A minibinder against a NIPSNAP domain-containing protein

The starting design was a helical minibinder of 67 residues that laid its first and third helices across the strands of its target, a NIPSNAP domain-containing protein. Every structure and outcome described here is a model-based prediction, untested by experiment.

Target sequence: MITIHLRYTIDPEQLDVFEDYARRWMGLVERFGGEHHGYFLPEESDNDEAFALFTFPSLAEYERYRRAAESDDDCAAAYRLARDTGCIRRYERRFQRPLFPRSSASRRSLAGAEADRGQLD

Starting design: SGMSPRSRRNRQSMLNLLQRMLGFLKRNGYPPEAIRALEELIERVKRGEVNAKQAFDALLAIMEMGR

Binder Met14, Leu17, Leu18, Ala52, Ala55 and Phe56 gathered around target Phe40. Near one end of the first helix, binder Ser4, Ser7 and Asn10 met the target loop running from Leu41 to Glu44, and near the other, binder Arg27 paired with target Glu35. Each step below began from the running best, initially this design.

The first step combined R9M and D57S, and the predicted effect on affinity was detrimental. Binder Arg9, in the first helix, had only grazed target Glu19, while binder Asp57, in the third, had formed a salt bridge with target Arg7. The variant could not be placed reliably on the target. Removing charges that complemented the target may have been the cost, but the two substitutions were not tried separately.

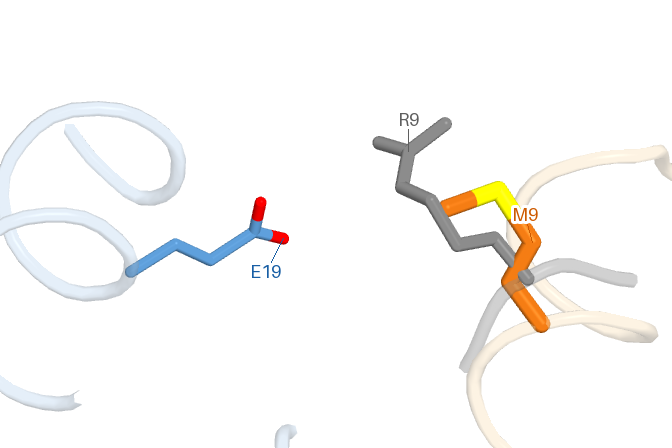
R9M is shown beside target Glu19, with the old side chain in gray, the new one in orange and the target in blue. Dashes in these pictures mark polar contacts in a single prediction; a bond that most other predictions lack is treated as absent in the text.

With L17F, predicted binding went down. Binder Leu17 had rested midway along the first helix against target His37, Gly38, Tyr39 and Phe40. No dependable pose emerged for the variant. A rigid aromatic ring may fit poorly where a helix lies so close to a strand, even though it keeps the position hydrophobic.

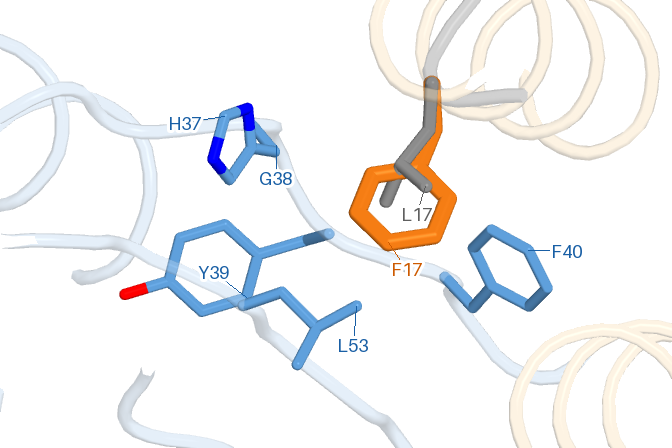
L17F is shown with target His37, Gly38, Tyr39, Phe40 and Leu53.

In the variant carrying A52V and L59A, the binder's modelled hold on the target was far weaker. In the third helix, binder Ala52 had sat against target Phe40, and binder Leu59 had just brushed target Leu53. The new placement was uncertain. Valine branches close to the backbone and might have crowded the interface, while shortening the leucine might have loosened the binder's own packing.

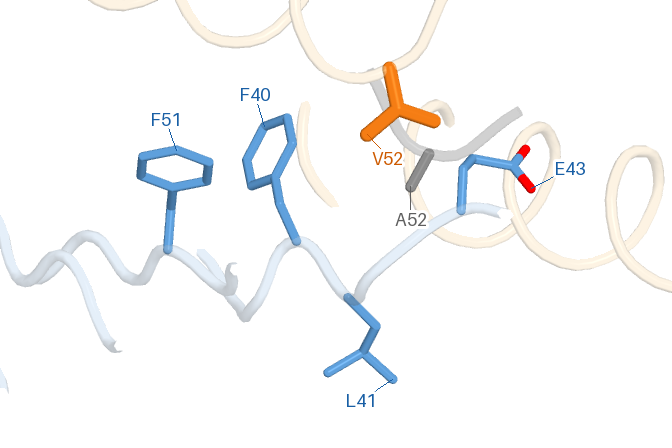
A52V is shown with target Phe40, Leu41, Glu43 and Phe51.

Against the running best, A55P was predicted to be far worse. Binder Ala55 had touched target Phe40 from within the third helix, and the variant found no convincing pose. Proline lacks the backbone amide hydrogen that a helix uses for bonding, so it probably distorted this part of the binding face.

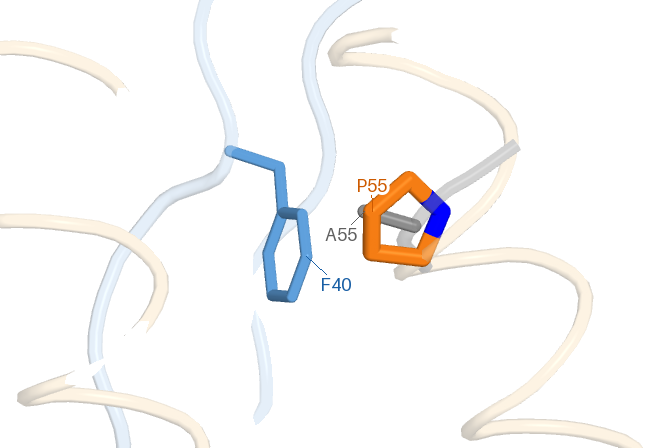
A55P is shown beside target Phe40.

The expected effect of R20Y with M63Q on affinity was severely detrimental. Binder Arg20, in the first helix, had hydrogen-bonded to the backbone of target His37. Binder Met63, in the third, had lightly touched target Thr3, Leu53 and Gln96. Losing the hydrogen bond or placing a polar amide near the target's leucine could have hurt, but there was no trustworthy pose in which to check either idea.

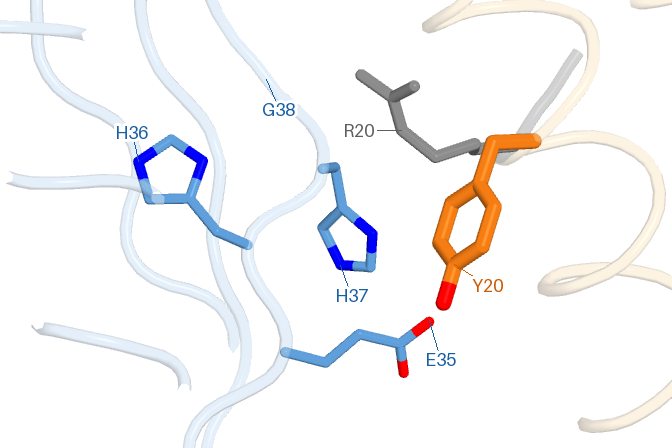
R20Y, laid onto the earlier design's pose, is shown with target Glu35, His36, His37 and Gly38.

With K53R, predicted binding went up. In the third helix, binder Lys53 had leaned on target Phe51, close to the like charge of target Arg7. Arginine kept both relationships and added a salt bridge to target Glu49, plausibly because its longer side chain and broad charged tip could reach the carboxylate. Elsewhere, binder Arg6 gained a salt bridge to target Asp16. This variant became the running best.

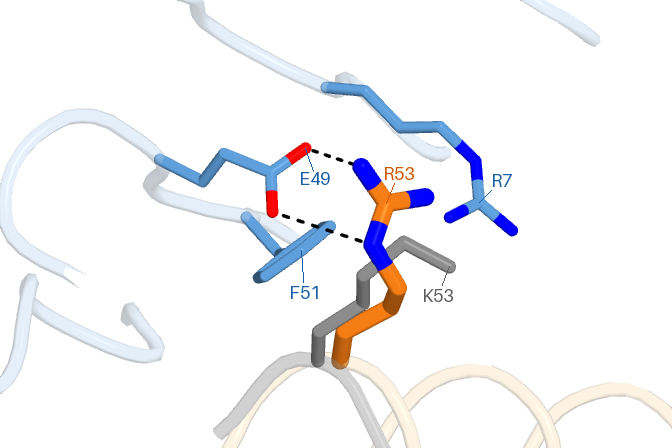
K53R is shown with target Arg7, Glu49 and Phe51.

In the R20A variant, the computed hold on the target was weaker. The hydrogen bond from binder Arg20 to the backbone of target His37 gave way to a faint touch, since a methyl group has neither the reach nor a donor. The bridge from binder Arg6 to target Asp16 also disappeared. This single substitution suggested that the arginine was useful in its own right, and it was retained.

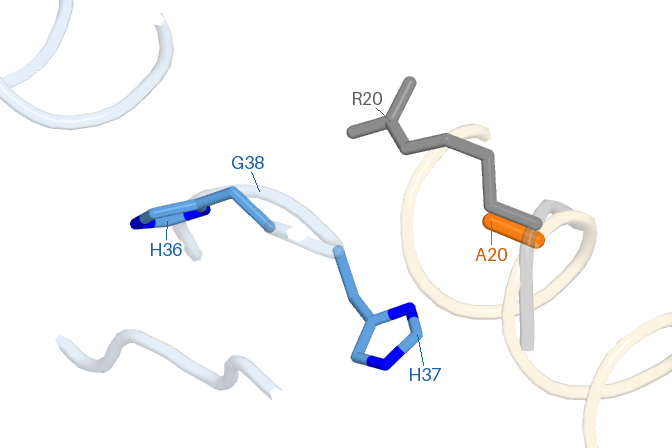
R20A is shown with target His36, His37 and Gly38.

Compared with the running best, R53Q was predicted to be much worse. Binder Gln53 still lay against target Phe51, but the salt bridge to target Glu49 was gone. Binder Ser13 also lost a hydrogen bond to the backbone of target Tyr39, and binder Phe56 lost contact with target Ala52. A neutral side chain removed the like-charge pairing with target Arg7, yet the positive charge appeared to be worth more than that relief.

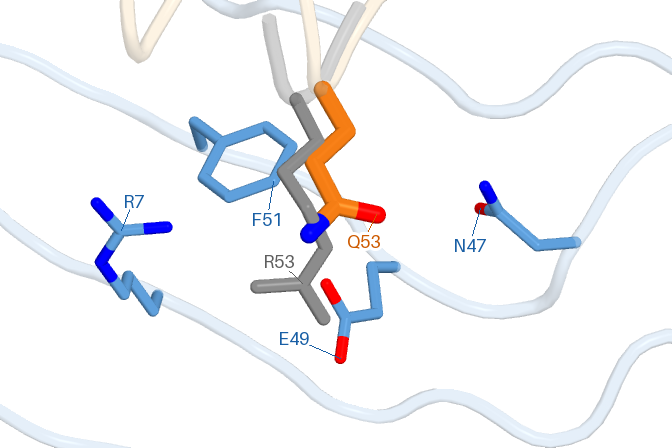
R53Q is shown with target Arg7, Asn47, Glu49 and Phe51.

Pairing S4N with F24E had a strongly detrimental effect on predicted affinity. Binder Ser4, in the opening loop, had hydrogen-bonded to target Glu44, and binder Phe24, in the first helix, had covered target Met1, His37 and Thr55. The variant's position could not be established. Exchanging a packed ring for a carboxylate near target Glu35 seems a likely penalty, although the serine substitution may have contributed.

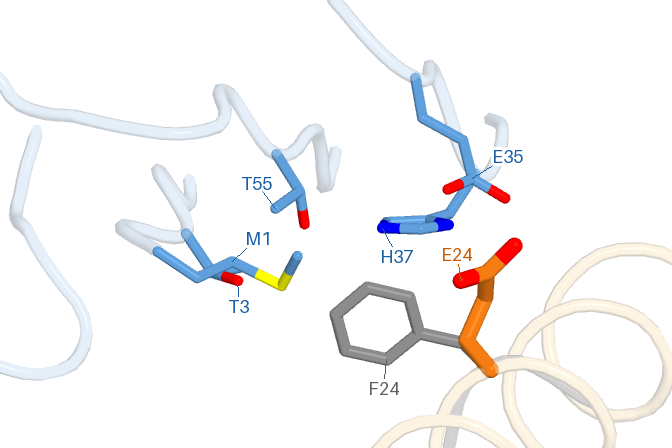
F24E, laid onto the earlier design's pose, is shown with target Met1, Thr3, Glu35, His37 and Thr55.

With R6Q and F56Y together, modelled binding fell. Early in the first helix, binder Arg6 had contacted target Leu15 and formed salt bridges with target Asp16 and Glu19, whereas glutamine only skimmed that leucine. In the third helix, binder Tyr56 kept the phenylalanine's contacts with target Phe40, Phe51 and Leu53 but lost those with target His5, Arg7 and Ala52. New contacts, including a backbone hydrogen bond between binder Gly66 and target Leu99, evidently did not compensate. Either the lost charge or the altered ring packing could have been responsible.

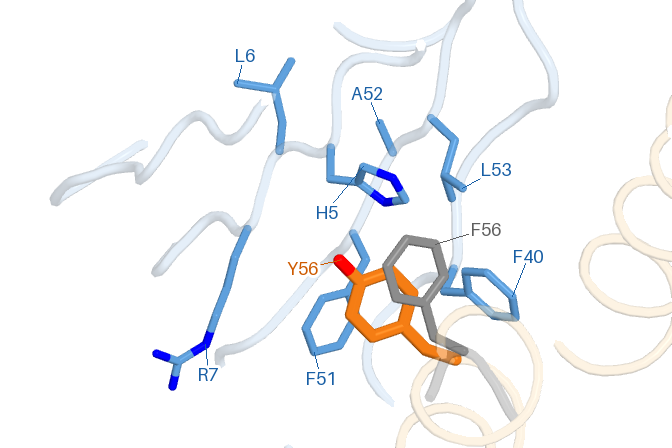
F56Y is shown with target His5, Arg7, Phe40, Phe51, Ala52 and Leu53.

In the N10T variant, the predicted hold was stronger. Binder Asn10, in the first helix, had touched target Leu41 and hydrogen-bonded to the backbone of target Pro42. Threonine preserved that bond and settled against target Pro42 and Glu43. Binder Ser13 gained packing against target Leu41 and a hydrogen bond to its backbone, and binder Arg20 packed against target His37, though the bridge from binder Arg6 to target Asp16 was lost. The compact hydroxyl-bearing side chain may have let the helix sit more snugly against the loop. N10T joined K53R in the running best.

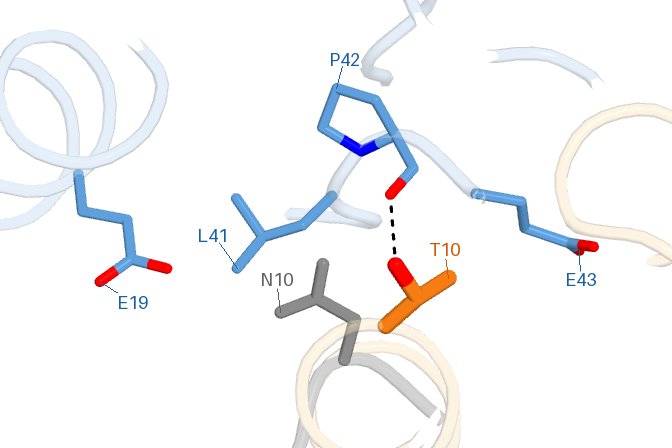
N10T is shown with target Glu19, Leu41, Pro42 and Glu43.

Set against this running best, L17M was predicted to be about equivalent. Binder Met17 kept the leucine's contacts from target His37 to Phe40 and also reached target Ala52 and Leu53, while binder Arg6 left target Leu15. A flexible chain may adapt here more readily than phenylalanine did. The wider contact brought no clear advantage, so leucine stayed.

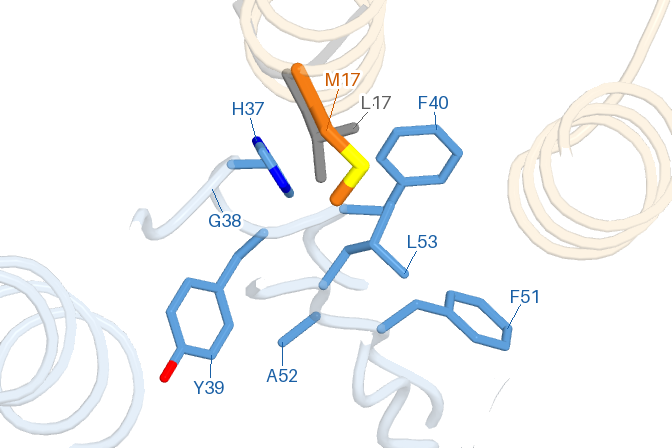
L17M is shown with target His37 through Phe40 and Phe51 through Leu53.

On its own, F56Y had a severely detrimental effect on computed affinity. Binder Tyr56 hydrogen-bonded to target His5, which the phenylalanine had packed against, and no longer touched target Ala52. Binder Arg53 lost its packing against target Phe51 and came near target Arg7, which in turn lost its salt bridge with binder Asp57. Accommodating the hydroxyl seems to have disturbed the neighbourhood more than a new hydrogen bond could repay.

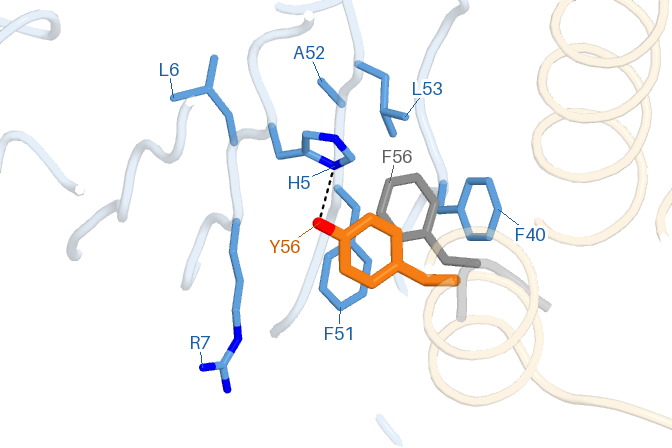
F56Y is shown with target His5, Arg7, Phe40, Phe51, Ala52 and Leu53.

When R53Q and F56Y were combined, predicted binding dropped sharply. Binder Arg53 had engaged target Glu49 and Phe51, and binder Phe56 had nestled among target His5, Phe40, Phe51, Ala52 and Leu53. No reliable complex was obtained. Each substitution had already fared badly alone, and nothing suggested that one could offset the other.

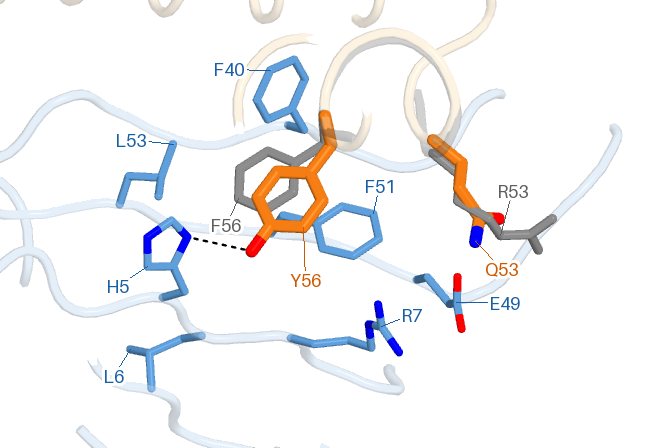
F56Y and R53Q are shown with target His5, Arg7, Phe40, Glu49, Phe51 and Leu53.

In the R6E variant, the expected hold on the target was weaker. In the running best, binder Arg6 lay against target Leu15, Glu44 and Asn47 and hydrogen-bonded to the backbone of that asparagine. Glutamate touched target Glu43 instead. Binder Thr10 gained hydrogen bonds to the target loop's backbone, but binder Ser4 lost its bond to target Glu44, and binder Ala52 parted from target Glu43. A negative charge probably suited this acidic region poorly.

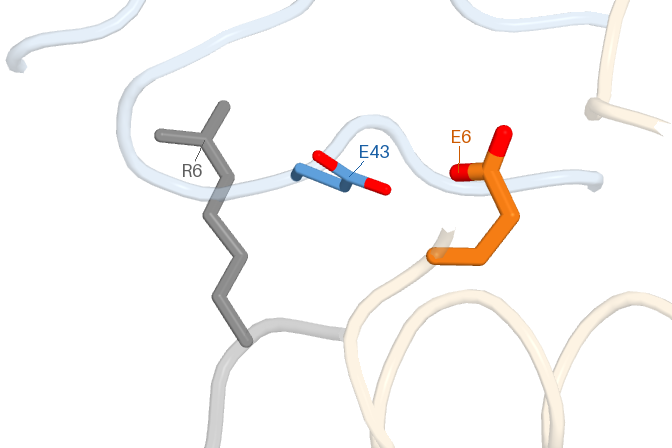
R6E is shown beside target Glu43, with the old binder laid onto the new pose.

Relative to the running best, A52F was predicted to be far worse. Binder Ala52 had rested against target Glu43 and hydrogen-bonded to it through its own backbone. The variant had no well-defined placement, so the explanation is tentative: a bulky, rigid ring may not have fitted beside the target loop.

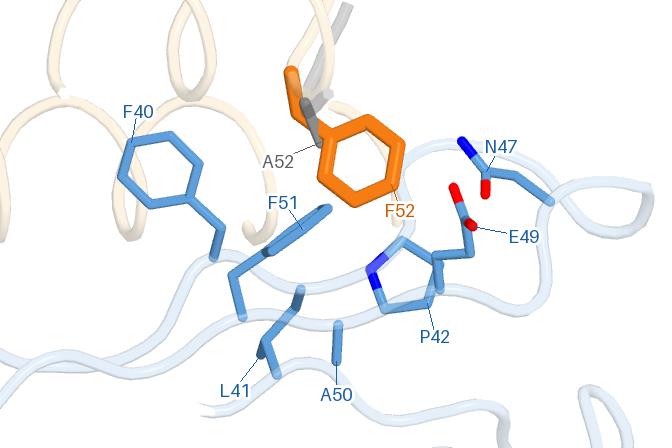
A52F is shown with target Phe40, Leu41, Pro42, Asn47, Glu49 and Phe51.

The predicted effect of R44K with A52K on affinity was beneficial. Binder position 44, in the second helix, made no consistent target contact with either side chain. Binder Lys52 kept the alanine's backbone hydrogen bond to target Glu43 and lay along target Phe40, Glu43, Glu49 and Phe51. It also formed a salt bridge with target Glu49 and a hydrogen bond to that residue's backbone. Elsewhere, binder Leu17 reached target Leu53, binder Phe56 lost contact with target Ala52 and Leu53, and binder Arg53 came near target Arg7. Lysine's slender chain may thread past the aromatic rings to deliver its charge where valine or phenylalanine would crowd them. That reading is plausible, but neither substitution was tried alone, so the gain belongs to the pair. Both were carried forward.

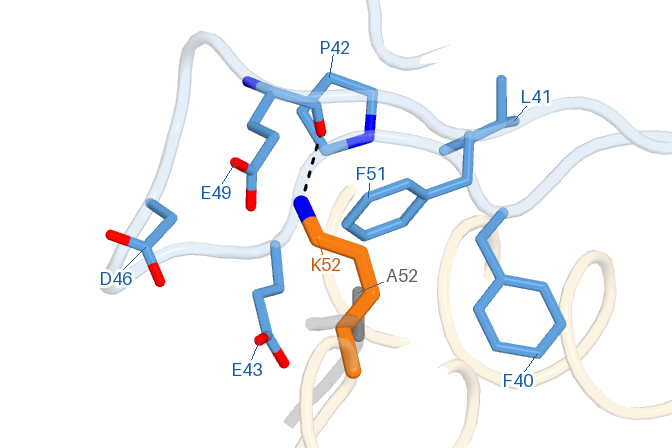
A52K is shown with target Phe40, Glu43, Asp46, Glu49 and Phe51.

The best design overall carried N10T, R44K, A52K and K53R. It was predicted to be far better than the start, and its interface was modelled with confidence.

Final design: SGMSPRSRRTRQSMLNLLQRMLGFLKRNGYPPEAIRALEELIEKVKRGEVNKRQAFDALLAIMEMGR

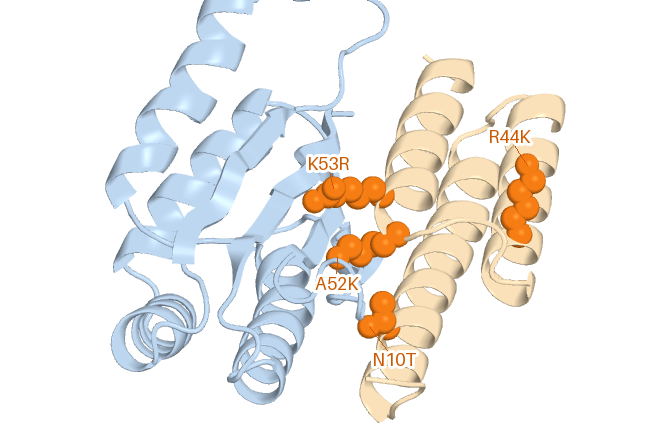
The whole final complex is shown with the target in pale blue, the binder in pale orange and the side chains that differ from the start as orange spheres.

The predictions favor a closely fitted hydrophobic centre around target Phe40, supplied by binder Met14, Leu17, Leu18, Ala55 and Phe56, with binder Met21 and Phe24 extending it over target His37. Binder position 17 suited a flexible, nonaromatic side chain, leucine or methionine, and position 56 preferred phenylalanine to tyrosine.

Around that centre, they favor long, positively charged side chains facing the target's acidic residues. In the final model, binder Lys52 and Arg53 paired with target Glu49, binder Arg9 with target Asp16 and Glu19, and binder Arg27 with target Glu35. They also favor threonine at binder position 10, against the target loop, and keeping arginine at positions 6 and 20. The binder changes they discourage most clearly are phenylalanine at 17 or 52, proline at 55, tyrosine at 56, a negative charge at 6, truncation at 20 and loss of the positive charge at 53.